Engineer: The target is a CheW-like domain-containing protein from Acidiferrobacter, possibly just one domain of it: MALASDRVHALLLPVCDRYLLVPSALVAEVGVVETLTPLPLSPPWVLGVMGWRSRPIAVCDLGRFWGPPATIGPKSRVAVFYPLPGRAPTEFFAILTNAEPQSRTIEAPSVLLTDEDAVHPYLTVSLDIDGKRAGIPDLAGLKELFYDPVAAEAP

The starting design is a 65-residue minibinder: LRKYGGKFTRKEKLEGLKEKEKLVRQSFRNADYLLKNGKISKKEYEQYRKMIEKAHKVIKEYKNQ

Backbone model:
């Protein structure tokens, strides 16, 4: 970490009724929703498979844990994530967003935390970024969710 | 640095596909479960299987790239 200034480049991903705050380095690309092949009877947060750079990737509606199913429309985007640590280099996945993600540069000591994240699965803390309610995702939980979905859904 | 714009080895491609194939297997199991327990009709079951097979074919087409 830089001693003179701790600055983190991040994206605010609009999901459901809030934002996810993720480091920009985790996101490979933000794009439009292209041809999505639905995968019925999968876990409710898995919408289907689309092609991305000659690979199949799963497109997930993470907001399904906090509210009603997302509706894909003209403003929808997919945020394609690099594989999470410990995964094979081809295990990209995507999170559906309601609109174009917003870039922010965040200076570490200025963030005001709240306790509201305790009621939302896969979020750790909530913060206010420029008047927007944002949650920091539980990356360990997402790793289990996206890479071992049978175990996460076992009855 | 990640292999963002480059080619992946066959082993790396196969690992990325295994995750998606697990999702497909779960969808087939759920379709079978619903039919067995009378939650969907035979016609609905056949429609689900057709859709799941379509998604599976998409995944398979990337296997040898």
């Amino acid at each position: 970490m830089a001693l003179a200034s701790d600055r983190v480049h991040a994206l605010l991903l609009p999901v459901c009724d809030r934002y996810l705050l993720v480091p920009s380095a985790l996101v490979a690309e933000v794009g439009v929703v292209e041809t999505l092949t639905p995968l019925p009877l999968s876990p409710p947060w898995v919408l289907g498979v689309m092609g991305w750079r000659s690979r199949p990737i799963a497109v997930c509606d993470l907001g399904r844990f906090w509210g009603p199913p997302a509706t894909i429309g003209p403003k929808s985007r997919v945020a394609v994530f690099y594989p999470l640590p410990g995964r094979a280099p081809t295990e990209f996945f995507a999170i559906l967003t309601n609109a174009e993600p917003q870039s922010r540069t965040i200076e570490a000591p200025s963030v005001l935390l709240t306790d509201e994240d305790a009621v939302h699965p896969y979020l750790t803390v909530s913060l206010d970024i420029d008047g927007k309610r944002a949650g920091i995702p539980d990356l360990a939980g997402l790793k289990e969710l996206f890479y071992d979905p049978v175990a996460a859904e076992a009855p | 640095l990640r292999k963002y714009g480059g080619k992946f080895t066959r082993k790396e491609k196969l690992e990325g596909l295994k995750e998606k194939e697990k999702l497909v297997r779960q969808s087939f199991r759920n379709a079978d479960y619903l039919l067995k327990n009378g939650k969907i009709s035979k016609k609905e079951y056949e429609q689900y299987r057709k859709m799941i097979e379509k998604a599976h074919k998409v995944i398979k087409e990337y296997k040898n790239q």

How does it sit on the target?

Analyst: The binder has two helices, and the prediction cannot place them on the target with any certainty. Every structure and every change in binding discussed here is computed rather than measured.

Engineer: What is the net effect on binding of L23M, in the binder's first helix?

Analyst: A predicted net loss. Methionine is longer and more flexible than leucine, but neither version has a reliable placement, so no contact explains the drop. The starting design remains the incumbent, the best so far.

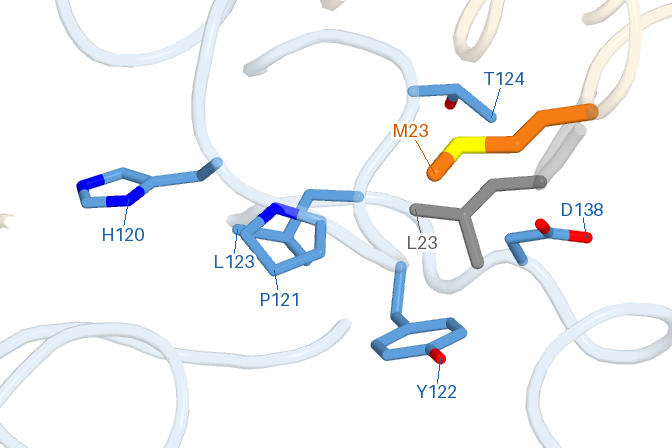
L23M is overlaid on the variant's pose, with the old side chain gray, the new one orange, and target residues including His120, Tyr122 and Leu123 blue. Here and below, any dashes link polar atoms that lie close in one sampled model; some don't hold up in repeat predictions, and the text doesn't count them.

Engineer: V24W+I52W puts a tryptophan on each helix. Stronger binder, weaker binder, or no change?

Analyst: A weaker binder, as modelled. The large rings may be hard to fit where smaller branched side chains sat, but with the pose still unsettled, that is a guess.

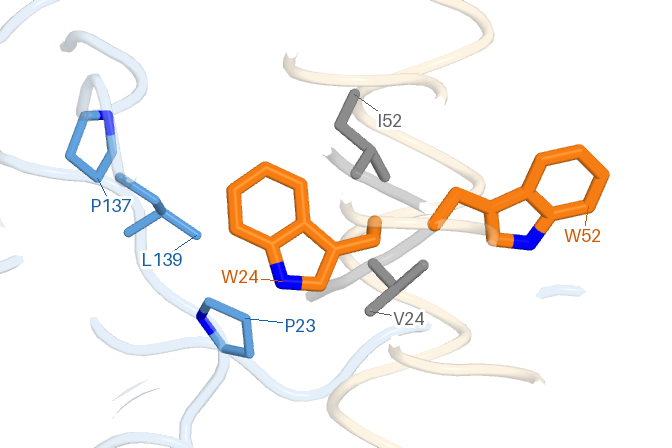
V24W+I52W is overlaid on the variant's pose, near target Pro23, Pro137 and Leu139.

Engineer: Would Y4W, in the binder's opening loop, bind better or worse than the incumbent?

Analyst: Neither; predicted binding is about the same. Exchanging one aromatic side chain for a larger one leaves the placement uncertain, and the starting design stays.

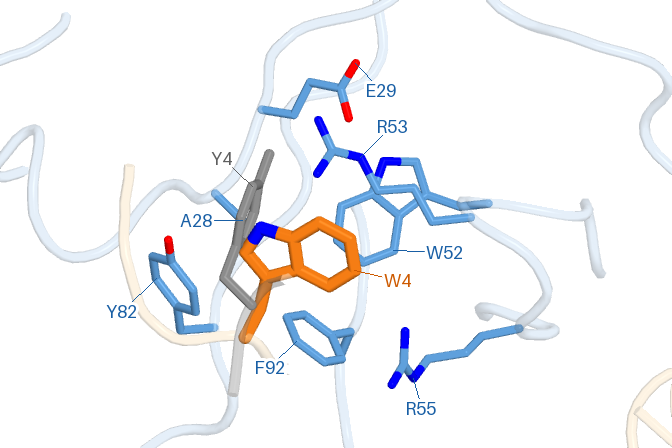
Y4W is shown with target residues including Trp52, Arg53, Tyr82 and Phe92.

Engineer: Does Y4N+E19N give the target a stronger partner?

Analyst: Yes, a stronger partner is predicted, and it has a definite pose. Binder Asn19, in the first helix, hydrogen-bonds to target Glu91 and rests against target Tyr147, while binder Asn4 makes no lasting contact. A neutral amide plausibly suits the neighbourhood of Glu91 better than another negative charge, though the mutations arrive together and neither can take sole credit. Both go into the new incumbent.

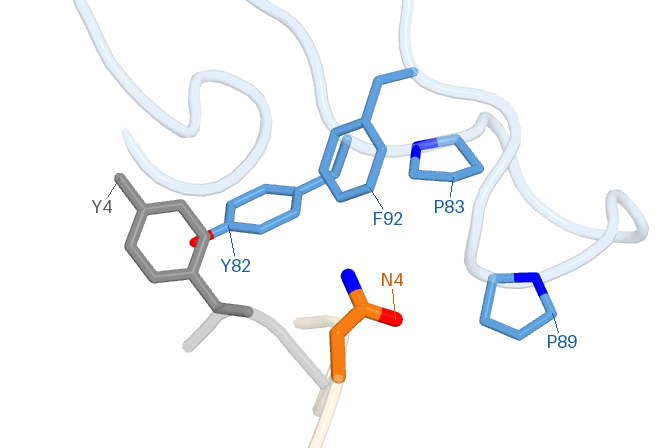
Y4N is overlaid on the variant's pose, near target Tyr82, Pro83, Pro89 and Phe92.

Engineer: Is binding better after V24K+M51R, or not?

Analyst: It is predicted to be far worse. In the incumbent, binder Val24 lies against target Leu39, and binder Met51, on the second helix, against target Pro40. With both replaced, the pose becomes uncertain. Charged side chains probably suit this nonpolar stretch of target loop poorly, since burying a charge strips away its water.

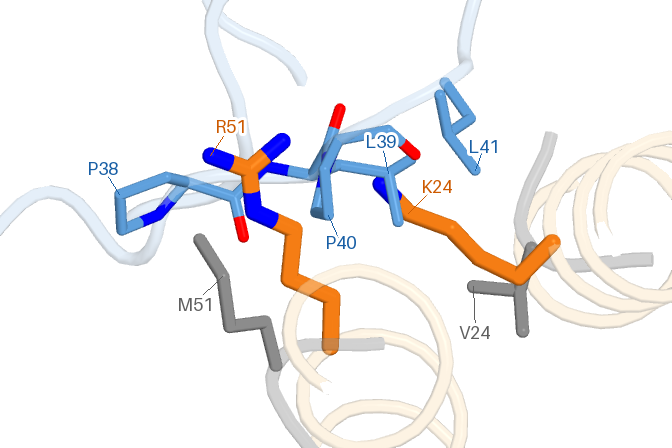
V24K+M51R is overlaid on the earlier pose, beside target Pro38, Leu39, Pro40 and Leu41.

Engineer: Categorise K20M: affinity-enhancing, affinity-reducing, or affinity-neutral.

Analyst: Strongly affinity-enhancing in the prediction. Binder Lys20, in the first helix, touches target Ile57 and hydrogen-bonds to the backbone of target Phe92. Met20 gives up that bond and settles against target Val49, Pro56, Ile57 and Ala58. These strand residues form a hydrophobic patch, which likely prefers an uncharged, greasy side chain. This variant becomes the incumbent.

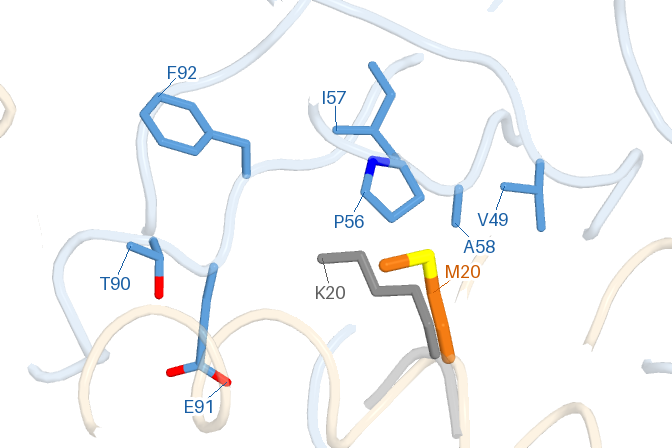
K20M is shown with target residues including Val49, Pro56, Ile57, Ala58 and Phe92.

Engineer: What is the net effect of altering the incumbent with N19L?

Analyst: A net loss in computed binding. In this incumbent, binder Asn19 hydrogen-bonds to the backbone of target Phe146 and leans on target Tyr147. Leu19 only lies against Phe146. Leucine is similar in size, but its side chain cannot hydrogen-bond, which suggests that the polar amide matters here. Asn19 stays.

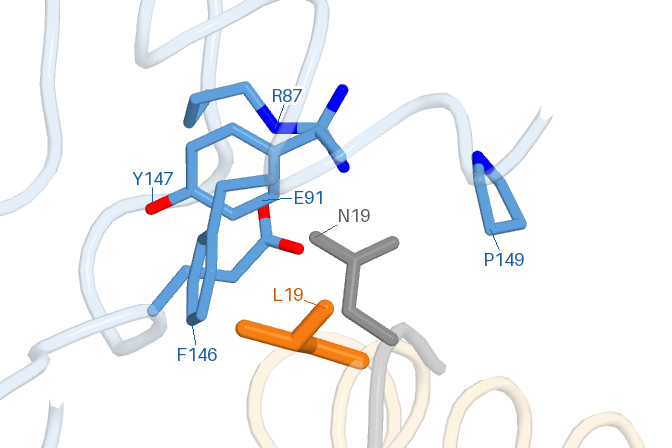
N19L is shown with target residues including Glu91, Phe146 and Tyr147.

Engineer: Sort Y48G, on the second helix: stronger binder, weaker binder, or no change.

Analyst: A much weaker binder, by prediction. Binder Tyr48 covers target Pro40 and Leu41, and with glycine there the binder has no dependable placement. Glycine removes the ring and also tends to loosen helices, so either effect could contribute.

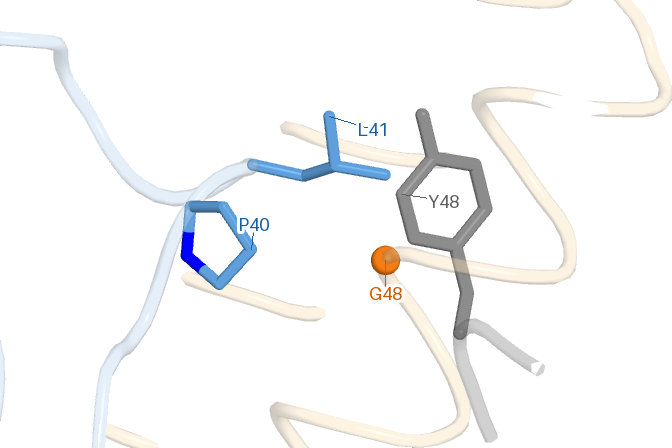
Y48G is shown beside target Pro40 and Leu41.

Engineer: Would Y48I bind better or worse than the incumbent?

Analyst: Worse, as modelled, though the drop is smaller than with glycine. Binder Ile48 keeps the contact with target Leu41 but loses the one with Pro40. A shorter, branched side chain seems to do only part of the work of the broad ring.

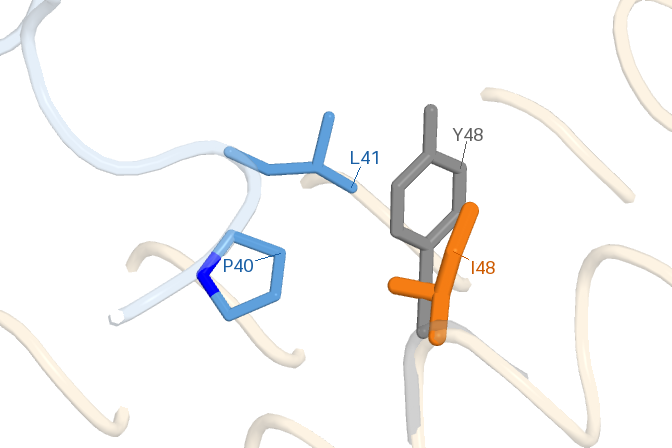
Y48I is shown beside target Pro40 and Leu41.

Engineer: Does M51L+I52L make a stronger partner for the target?

Analyst: No, a far weaker one is expected. On the binder's second helix, Met51 meets target Pro40, and Ile52 meets target Leu39 and Pro40. With leucines there, the pose is no longer well defined. The positions remain hydrophobic, so shape probably matters at one or both.

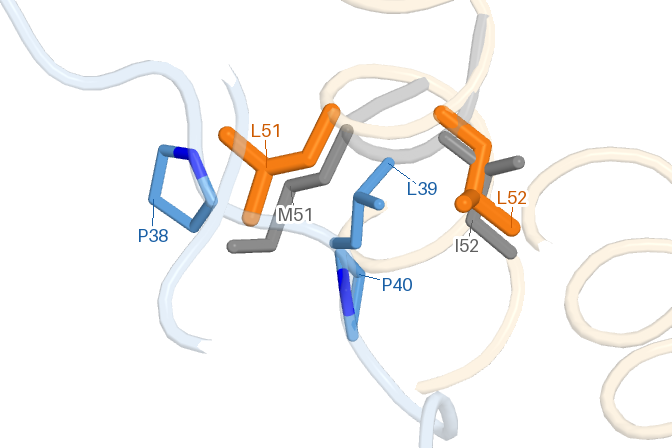
M51L+I52L is shown with target Pro38, Leu39 and Pro40.

Engineer: Is binding better after S27G+K39Y?

Analyst: No, the prediction is much worse. Binder Ser27, in the first helix, nestles against target Leu39 and Leu41 and hydrogen-bonds to the backbone of target Pro40 and Ser42. Binder Lys39, in the loop between the helices, has no consistent contact. The variant cannot be placed reliably. Losing the serine's hydroxyl is a plausible cause, but its effect is not separated from that of K39Y.

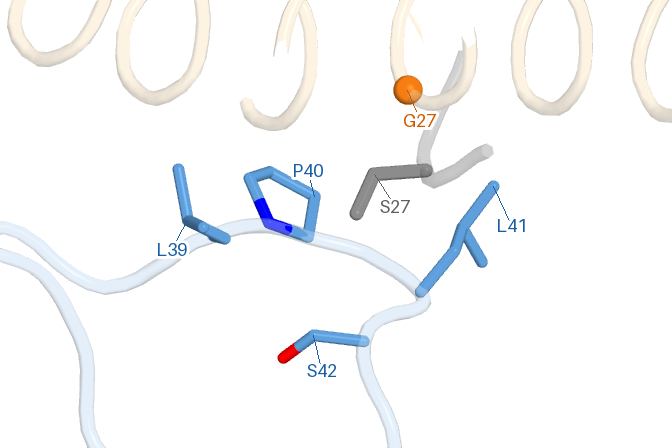
S27G is shown with target Leu39, Pro40, Leu41 and Ser42.

Engineer: Is Y48L+Q65V affinity-enhancing, affinity-reducing, or neutral?

Analyst: Sharply affinity-reducing, as computed. Like isoleucine, binder Leu48 reaches target Leu41 but loses Pro40. The binder's last residue only grazes target Ser54, whether it is Gln65 or Val65. Elsewhere, binder Asn19 trades its bond to the target's Phe146 backbone for one to Glu91, binder Ile59 gains target Val49, and binder Lys54 leaves target Thr37. The missing ring probably contributes, but the contacts do not clearly explain why this fares worse than Y48I.

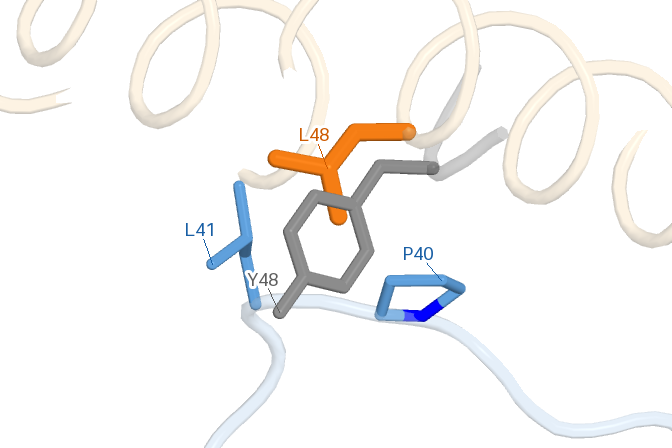
Y48L is shown beside target Pro40 and Leu41.

Engineer: What is the net effect of Y48R+I59K?

Analyst: A large net loss in predicted binding. Arginine replaces the binder's ring over target Pro40 and Leu41, and lysine replaces a second-helix isoleucine that just brushes target Pro56. No trustworthy pose remains. Charge beside nonpolar surface may again be the trouble, though the blame cannot be divided.

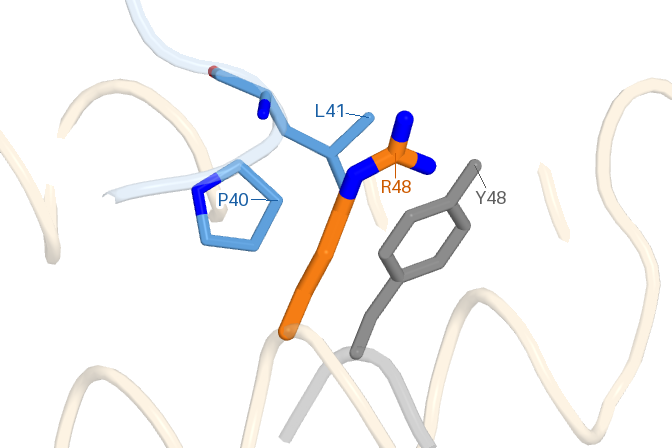
Y48R is overlaid on the earlier pose, beside target Pro40 and Leu41.

Engineer: Which bin does F8R+Y33W fall into: stronger, weaker, or no change?

Analyst: Far weaker, in the prediction. Phe8, in the binder's opening loop, sits against target Arg55, Pro89 and Thr90. Arg8 keeps only Arg55 and brings like charges close together, which is probably unfavourable. On the first helix, binder Trp33 reaches target Ala154 and Pro155, where Tyr33 had no regular partner.

Other contacts shift too. Binder Ile59 gains packing with target Val49 and Pro56, while binder Leu23, Val24 and Lys54 lose target Pro43, Leu39 and Thr37, respectively. New contacts need not add up to a better interface.

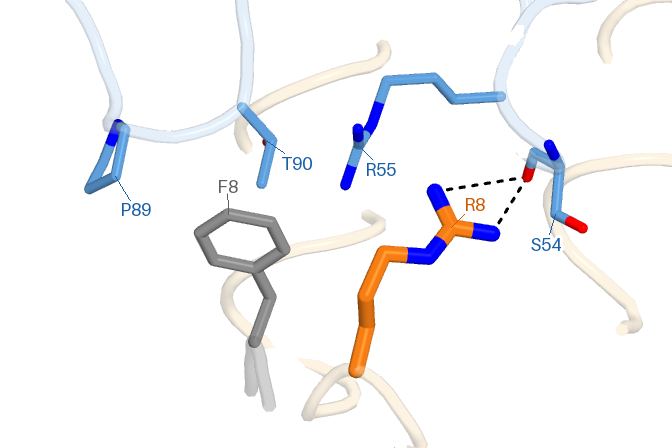
F8R is shown with target Ser54, Arg55, Pro89 and Thr90.

Engineer: Would N4Y+M20I bind better or worse than the incumbent?

Analyst: Better, according to the prediction. Binder position 4 returns to tyrosine, still without a stable target contact. Binder Ile20 keeps target Pro56 and Ala58 but lacks methionine's reach to Val49 and Ile57, and binder Asn19 adds a hydrogen bond to target Glu91. That bond, or isoleucine's more rigid fit, may help, but neither mutation is tested alone. Both are carried into the new incumbent.

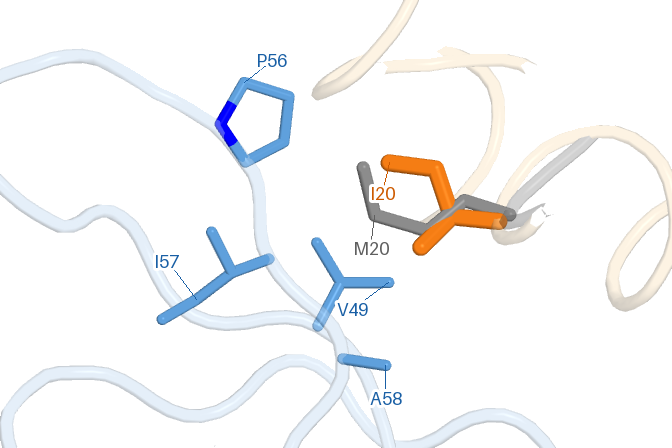
M20I is shown with target Val49, Pro56, Ile57 and Ala58.

Engineer: Does V24I+V58M give the target a stronger partner?

Analyst: No, an equivalent one is predicted. Binder Ile24 touches target Leu39 as valine does. On the second helix, Met58 presses against target Thr37, Val49 and Met50, whereas Val58 only skims target Thr37, Val49 and Pro56. Meanwhile, binder Ile20 swaps target Ala58 for Ile57, binder Gln26 loses target Pro43, and binder Ser27 loses its bond to the target's Ser42 backbone. The gains and losses may cancel, and the incumbent stays.

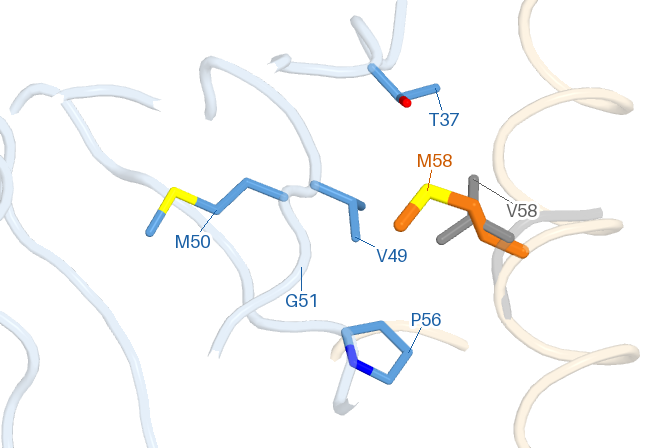
V58M is shown with target residues including Thr37, Val49, Met50 and Pro56.

Engineer: Which design is best overall?

Analyst: The one produced by N4Y+M20I: LRKYGGKFTRKEKLEGLKNIEKLVRQSFRNADYLLKNGKISKKEYEQYRKMIEKAHKVIKEYKNQ

Because position 4 has reverted, it differs from the start only by E19N+K20I. Its predicted binding is far better, and its modelled interface is well defined.

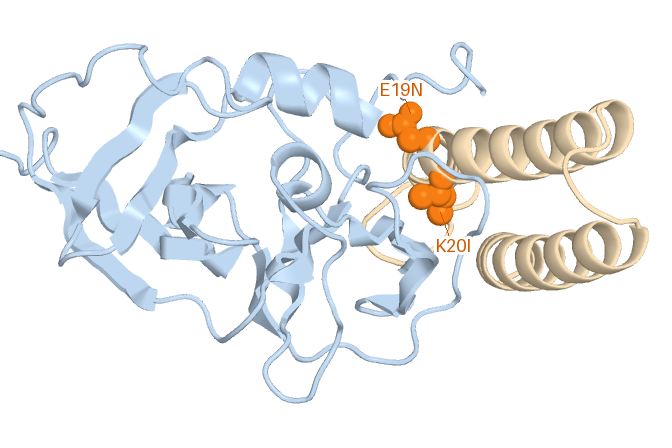
The whole final complex is shown with the target pale blue, the binder pale orange, and the side chains changed by E19N+K20I as orange spheres.

Engineer: What does this target want from a binder?

Analyst: On the binder's first helix, the predictions favor a neutral hydrogen-bonding side chain next to a hydrophobic one. Asn19 bonds to target Glu91 and the Phe146 backbone, while isoleucine or methionine at binder position 20 covers the patch around target Pro56 and Ala58.

They also favor a close fit around the target loop from Leu39 to Ser42. The binder supplies the aromatic ring of Tyr48, nonpolar Val24, Met51 and Ile52, and small, polar Ser27 for the loop's backbone. Away from that loop, binder Phe8 offers an uncharged ring to target Arg55 and Pro89. Of these, only Tyr48 is tested alone, so the others rest on paired mutations and contacts.

The predictions argue against leucine at binder position 19, lysine at 20, and shrinking Tyr48. More tentatively, they argue against charges facing the target's nonpolar loop, positive charge beside target Arg55, and treating hydrophobic side chains of similar size as interchangeable.